An arginine sits midway along a strand of an uncharacterized 9.5 kDa protein from the frd-Gp32 intergenic region of phage T4. That protein is our target, and a 65-residue minibinder meets the arginine through backbone pairing, side-chain packing and charge. All structures and outcomes here are computed predictions, and real binding may differ.

Target: MRLQRQSIKDSEVRGKWYFNIIGKDSELVEKAEHLLRDMGWEDECDGCPLYEDGESAGFWIYHSDVEQFKADWKIVKKSV

Starting binder: LIYMSEKEAERKMKEEGLKSLVVADEGGEVYVFLKDKNGNLNIYFVDEDEYSEKAAEEIIKEFYQ

Co-folded model of the target and the binder:
């Protein structure tokens, strides 16, 4: 299970990166997403510009929060 | 394993026309940079102590299926 960051070529939400969790086991991926949401990370953005449509289940992370998000990801990855 | 910053790695990929690049930073992360069919950059993050050439090959293979 891997953390992915995508580079968005269109106008992006100001000051945010888009992160996604990639894995073959959808149950583990969903569990990891749930744990990150429980830590206070949002995996959708109401009212944000559409970058890959409304099907995105990733995390929009401010640049200043990226290091904390990655640290929390490492904790979550070990938990599942 | 080559050490460079994320910004330097992105520049190198653009200048050399690379589709993939594996680098590490001094913070103990390995970055697997991959370009998709649309030219969008995707970065996979791996802890350096979990990294192997096999892990990078698996990431690249799965990305380009």
């Amino acid at each position: 299970m891997r953390l992915q960051r995508q580079s968005i070529k269109d106008s992006e939400v100001r000051g945010k990166w888009y992160f996604n969790i990639i894995g073959k086991d959808s149950e583990l991926v969903e569990k990891a997403e749930h744990l990150l949401r429980d830590m206070g990370w949002e995996d959708e953005c109401d009212g944000c510009p559409l970058y890959e449509d409304g099907e995105s289940a990733g995390f929009w992370i401010y640049h200043s929060d990226v290091e904390q998000f990655k640290a929390d990801w490492k904790i979550v990855k070990k938990s599942v | 394993l080559i050490y460079m910053s994320e910004k330097e790695a992105e520049r190198k990929m653009k200048e050399e026309g690379l589709k993939s690049l594996v680098v590490a930073d001094e913070g103990g992360e390995v970055y697997v940079f991959l370009k998709d069919k649309n030219g969008n950059l995707n970065i996979y993050f791996v802890d350096e102590d979990e990294y192997s050439e096999k892990a990078a090959e698996e990431i690249i293979k799965e990305f380009y299926q």

The arginine is target R5, which forms a salt bridge with binder E6. On the binder's third strand, L41, I43 and F45 make backbone hydrogen bonds with target S7, R5 and L3. Around this pairing, binder acids meet target K24, K70, K74 and K77. Each mutant is made from the current lead, initially this design.

Q: Binder M4 has no steady target contact, E29 forms salt bridges with target K70 and K74, and I43 pairs with target R5. Is M4I+E29D+I43V predicted to bind more or less avidly?

A: Less avidly, so we keep the starting design. V43 adds packing against R5, and D29 keeps both bridges but lies near target E67. Repulsion between the acids may contribute, as may binder F45 losing its packing against target L3.

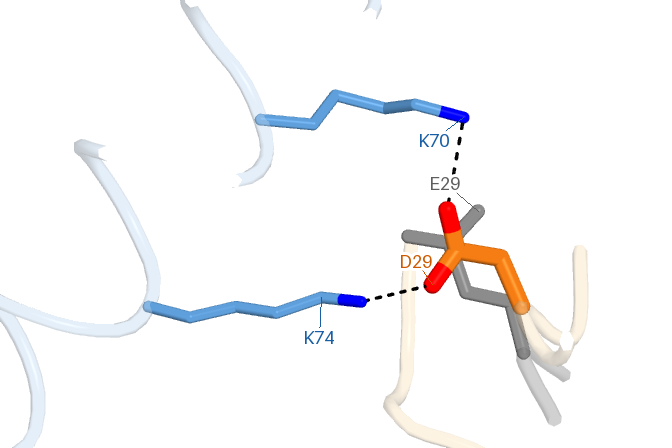
E29D beside target K70 and K74, with the old side chain gray, the new one orange and target residues blue. In every panel, a dashed line is a polar contact in that particular model; a bond that most other predictions lack is treated as absent in the text.

Q: Binder G39 has no steady partner, while F45 nestles against target L3, R5, F19 and K70. Is G39S+F45M a predicted improvement?

A: No, a step backward. No reliable arrangement of the complex emerges. Flexible methionine may replace a flat ring poorly, or the strand may need glycine's backbone freedom.

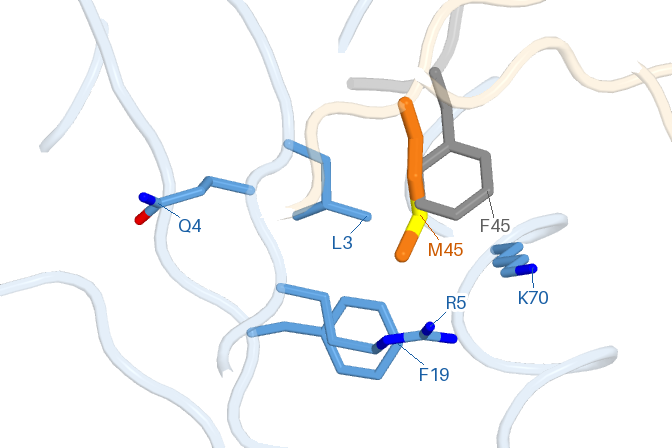
F45M with target L3, Q4, R5, F19 and K70.

Q: Binder I43 pairs with target R5. On the second helix, K54 has no steady partner and A55 grazes target R2. Would I43V+K54E+A55E strengthen predicted binding?

A: Yes, and this mutant becomes the current lead. V43 packs against R5, while binder E55 and E62 both gain salt bridges to R2. Surrounding a positive arginine with acids plausibly helps, though no change is tested alone.

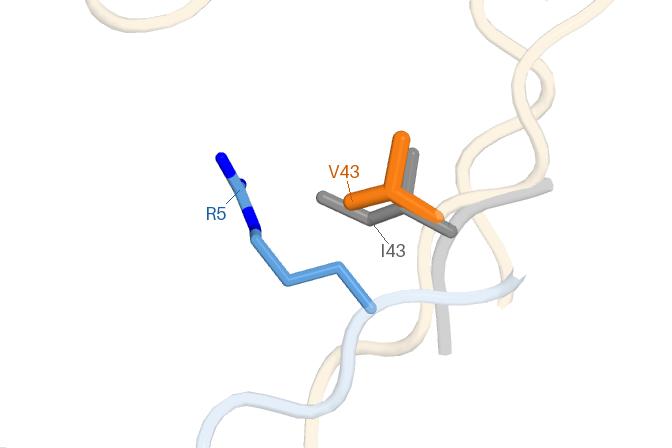
I43V beside target R5.

Q: On that same helix, I59 rests against target R2, E62 bridges target R2 and K24, and F63 brushes target Q4. Is I59Q+E62T+F63T positive, negative or null for predicted affinity?

A: Null, most likely, so the current lead stays. Neither threonine holds a contact and several bridges vanish. However, Q59 hydrogen-bonds to R2 and binder E50 gains a bridge to it, which may compensate.

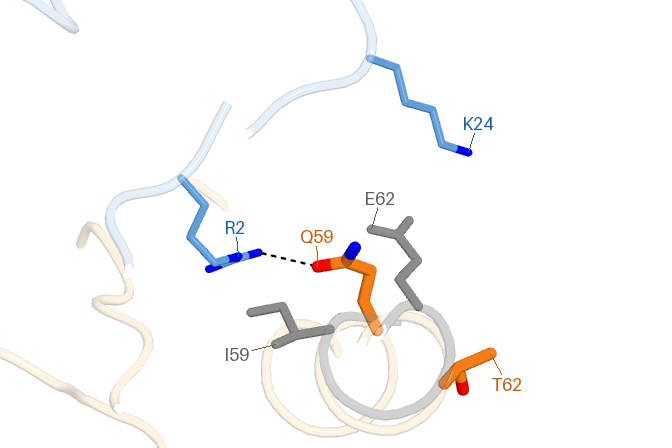
I59Q and E62T with target R2 and K24.

Q: Binder V43 pairs with and packs against target R5, while K61 has no steady partner. What is the computed net effect of V43I+K61E?

A: Essentially none, and neither change is kept. I43 retains the backbone pairing without the packing, and E61 finds no partner. This suggests that valine alone does not explain the earlier gain.

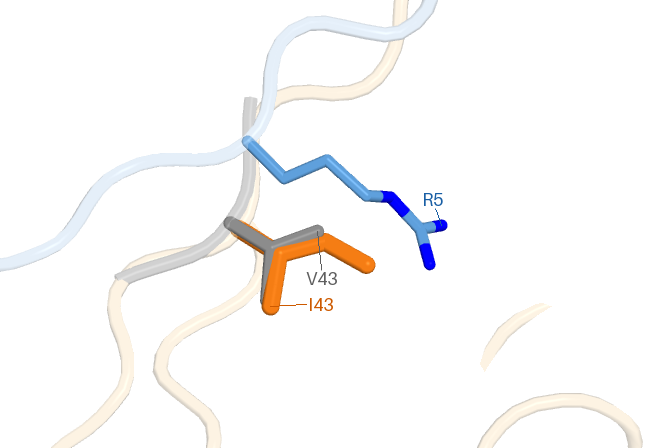
V43I beside target R5.

Q: Binder E29 bridges target K70 and K74, loop residue D47 packs against and bridges K74, and E55 bridges target R2. Would E29D+D47E+E55V make the modelled complex more or less stable?

A: About equally stable, so the current lead stands. D29 keeps only K74, the longer E47 turns to target K77, and V55 scarcely reaches R2. These individual salt bridges seem replaceable.

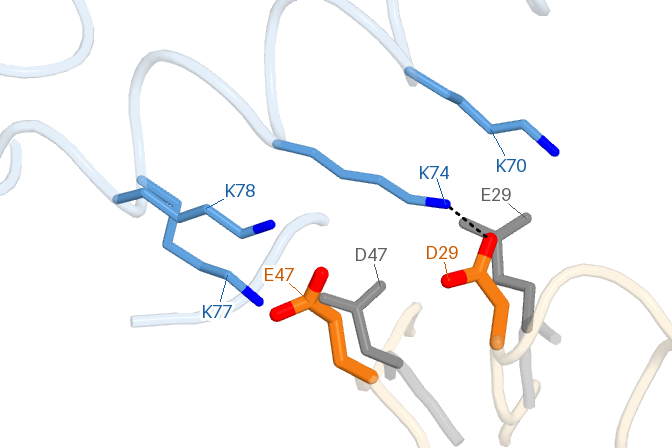
D47E and E29D among target K70, K74, K77 and K78.

Q: Binder M4 and first-helix K7 lack steady target contacts, and E29 bridges target K70 and K74. Should we expect M4I+K7E+E29D to bind more or less avidly?

A: Less avidly, by prediction, and we set it aside. I4 and E7 find no partners. D29 keeps both bridges, but it and binder E6 lie near target E67, again suggesting repulsion. Both mutants with this crowding also carry M4I, so the cause is uncertain.

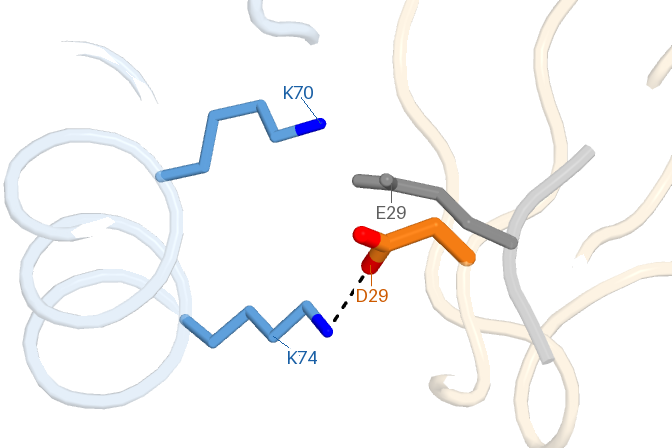
E29D with target K70 and K74.

Q: Binder N42 lightly touches target Q4, R5 and Q6, V43 pairs with and packs against R5, and F63 brushes Q4. Is N42T+V43L+F63N predicted to improve on the current lead?

A: No, it is a step backward, and the binder cannot be placed with confidence. Leucine favors strands less than valine or isoleucine, which may disturb the pairing. Losing the F63 ring could also unsettle the binder's fold.

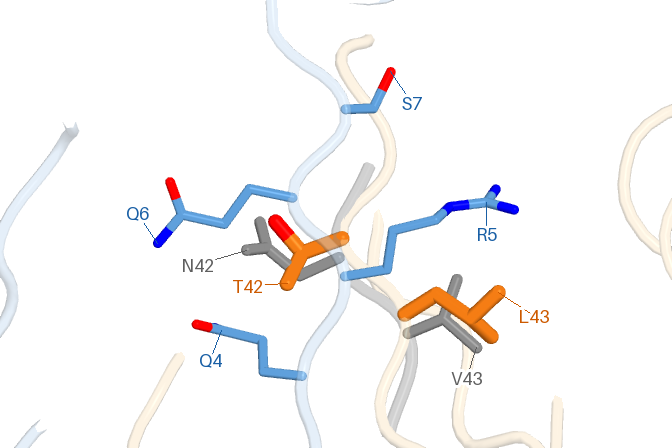
V43L and N42T with target Q4, R5, Q6 and S7.

Q: Binder F45 lies against target L3, R5, F19 and K70, while E58 and E62 each bridge target R2 and K24. Would F45Y+E58Y+E62D strengthen modelled binding?

A: No, it is predicted to weaken. Y45 keeps the ring's contacts, but Y58 only grazes R2 and the shorter D62 loses its partners. The missing bridges are a plausible cost, although the added hydroxyl on Y45 may also matter.

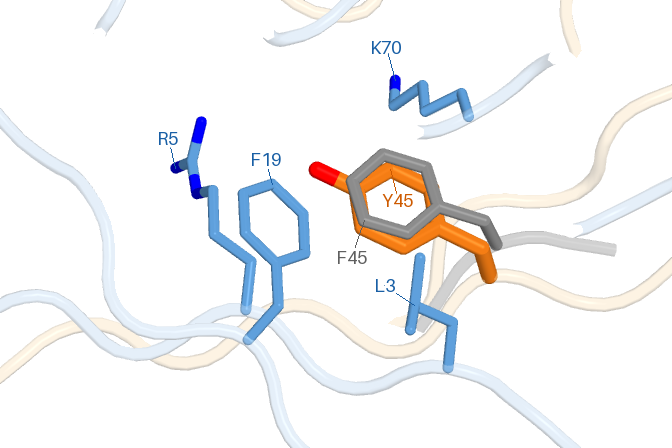
F45Y among target L3, R5, F19 and K70.

Q: Binder Y31, on the second strand, skims target K70, and loop residue E48 has no steady partner. Is Y31E+E48K positive, negative or null for predicted affinity?

A: Slightly positive, most likely, and both changes enter the current lead. E31 still only skims K70, and K48 holds no contact. An acid near lysine is chemically reasonable, but the contacts do not explain this small gain.

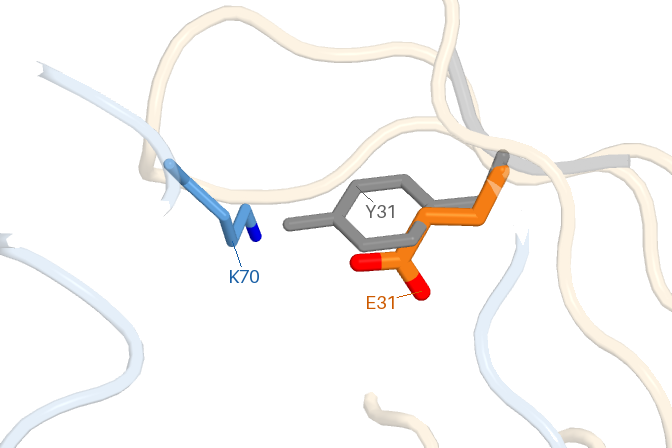
Y31E beside target K70.

Q: Binder N40 grazes target S7, L41 pairs with the S7 backbone, and E50 bridges target K77. What is the computed net effect of N40D+L41I+E50Y?

A: A net loss in predicted binding. I41 keeps the pairing, and D40 bridges target K9 but also meets the like charge of target D10. Y50 loses K77, the binder shifts, and its E29 loses both lysine bridges. The new attractions apparently fail to repay these costs.

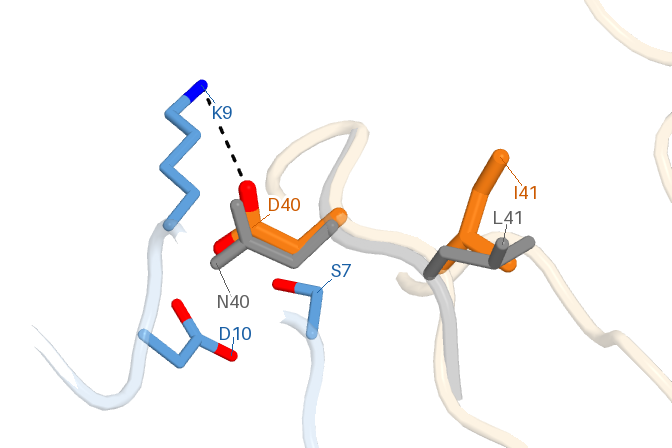
N40D and L41I with target S7, K9 and D10.

Q: Binder K14, on the first helix, and A24, on the first strand, have no steady partners. E29 bridges target K70 and K74 and packs against the latter. Would K14E+A24Q+E29D make the modelled complex more or less stable?

A: More stable, and this becomes the current lead. E14 and Q24 make no steady target contact, and D29 bridges only K74, without crowding target E67. The contacts offer no clear reason for the gain, and E29D fares differently with different companions.

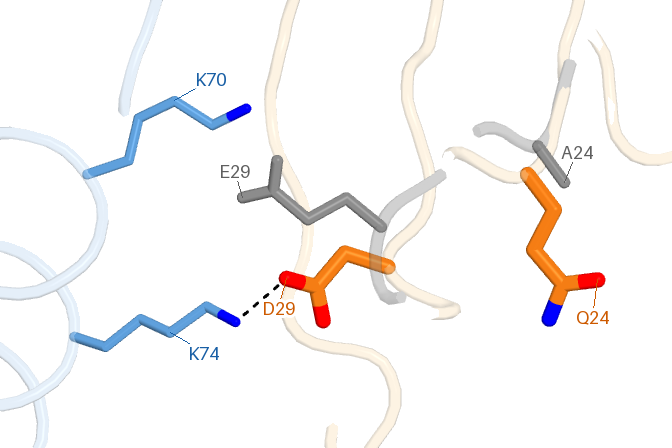
E29D and A24Q with target K70 and K74.

Q: Binder Q24 has no steady partner, D29 bridges target K74, and V43 pairs with and packs against target R5. Is Q24A+D29E+V43I predicted to bind more or less avidly?

A: Less avidly, so the current lead stays. A24 holds no contact, E29 regains target K70, and I43 loses the R5 packing. Binder E58 and E62 also bridge target K24, so extra salt bridges evidently do not guarantee a better prediction.

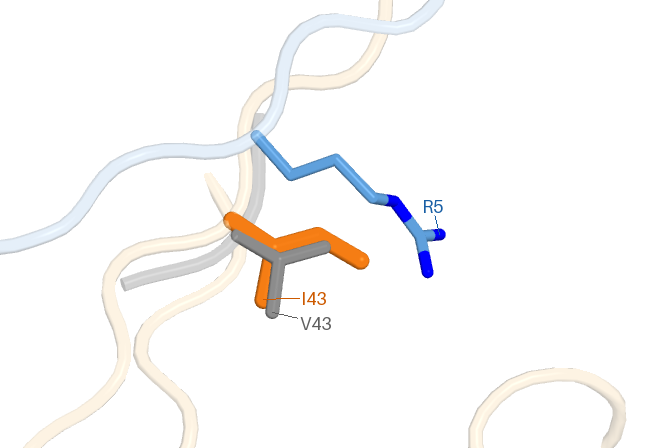
V43I next to target R5.

Q: Binder V43 pairs with and rests against target R5, and E58 now only grazes target R2. Is V43W+E58Y a predicted improvement?

A: No, a step backward. Y58 packs against R2 and W43 against target R5 and F19, while binder F45 loses its packing on both R5 and F19. The bulky tryptophan probably competes for the surface that the phenylalanine needs.

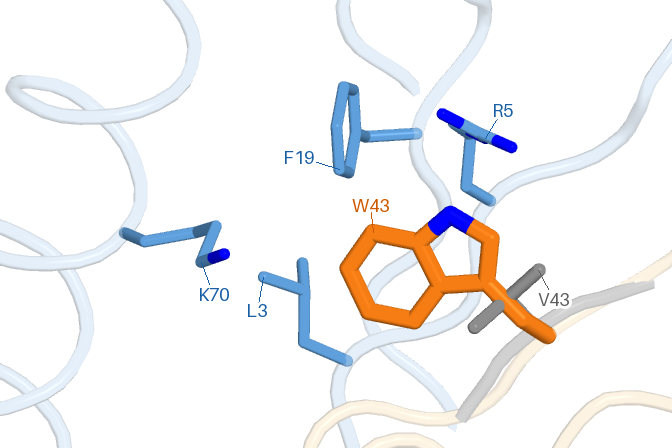
V43W among target L3, R5, F19 and K70.

The best design is therefore the one produced by K14E+A24Q+E29D, which also carries Y31E+I43V+E48K+K54E+A55E. It is predicted to be far better than the start, with moderate confidence in its interface.

Final binder: LIYMSEKEAERKMEEEGLKSLVVQDEGGDVEVFLKDKNGNLNVYFVDKDEYSEEEAEEIIKEFYQ

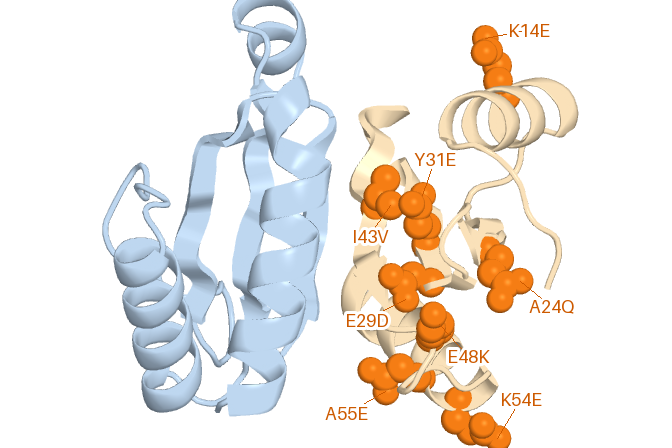
The whole final complex, with the target pale blue, the binder pale orange and side chains that differ from the start as orange spheres.

For this target, the predictions favor a binder strand whose positions 41, 43 and 45 pair with target S7, R5 and L3. Position 43 suits a compact, beta-branched side chain such as valine, leaving room for F45 against target L3, R5, F19 and K70. Between them, binder Y44 lies against target R2 and Q4.

Around this core, they favor acids facing the target's positive charges: binder E6 at R5, D29 at K74, E50 at K77, and E55 and E62 at R2, where binder I59 adds packing. They caution against acids crowding target E67 or D10, leucine or tryptophan at binder position 43, and replacing F45. Because every mutant combines changes, each of these single-position preferences remains an inference.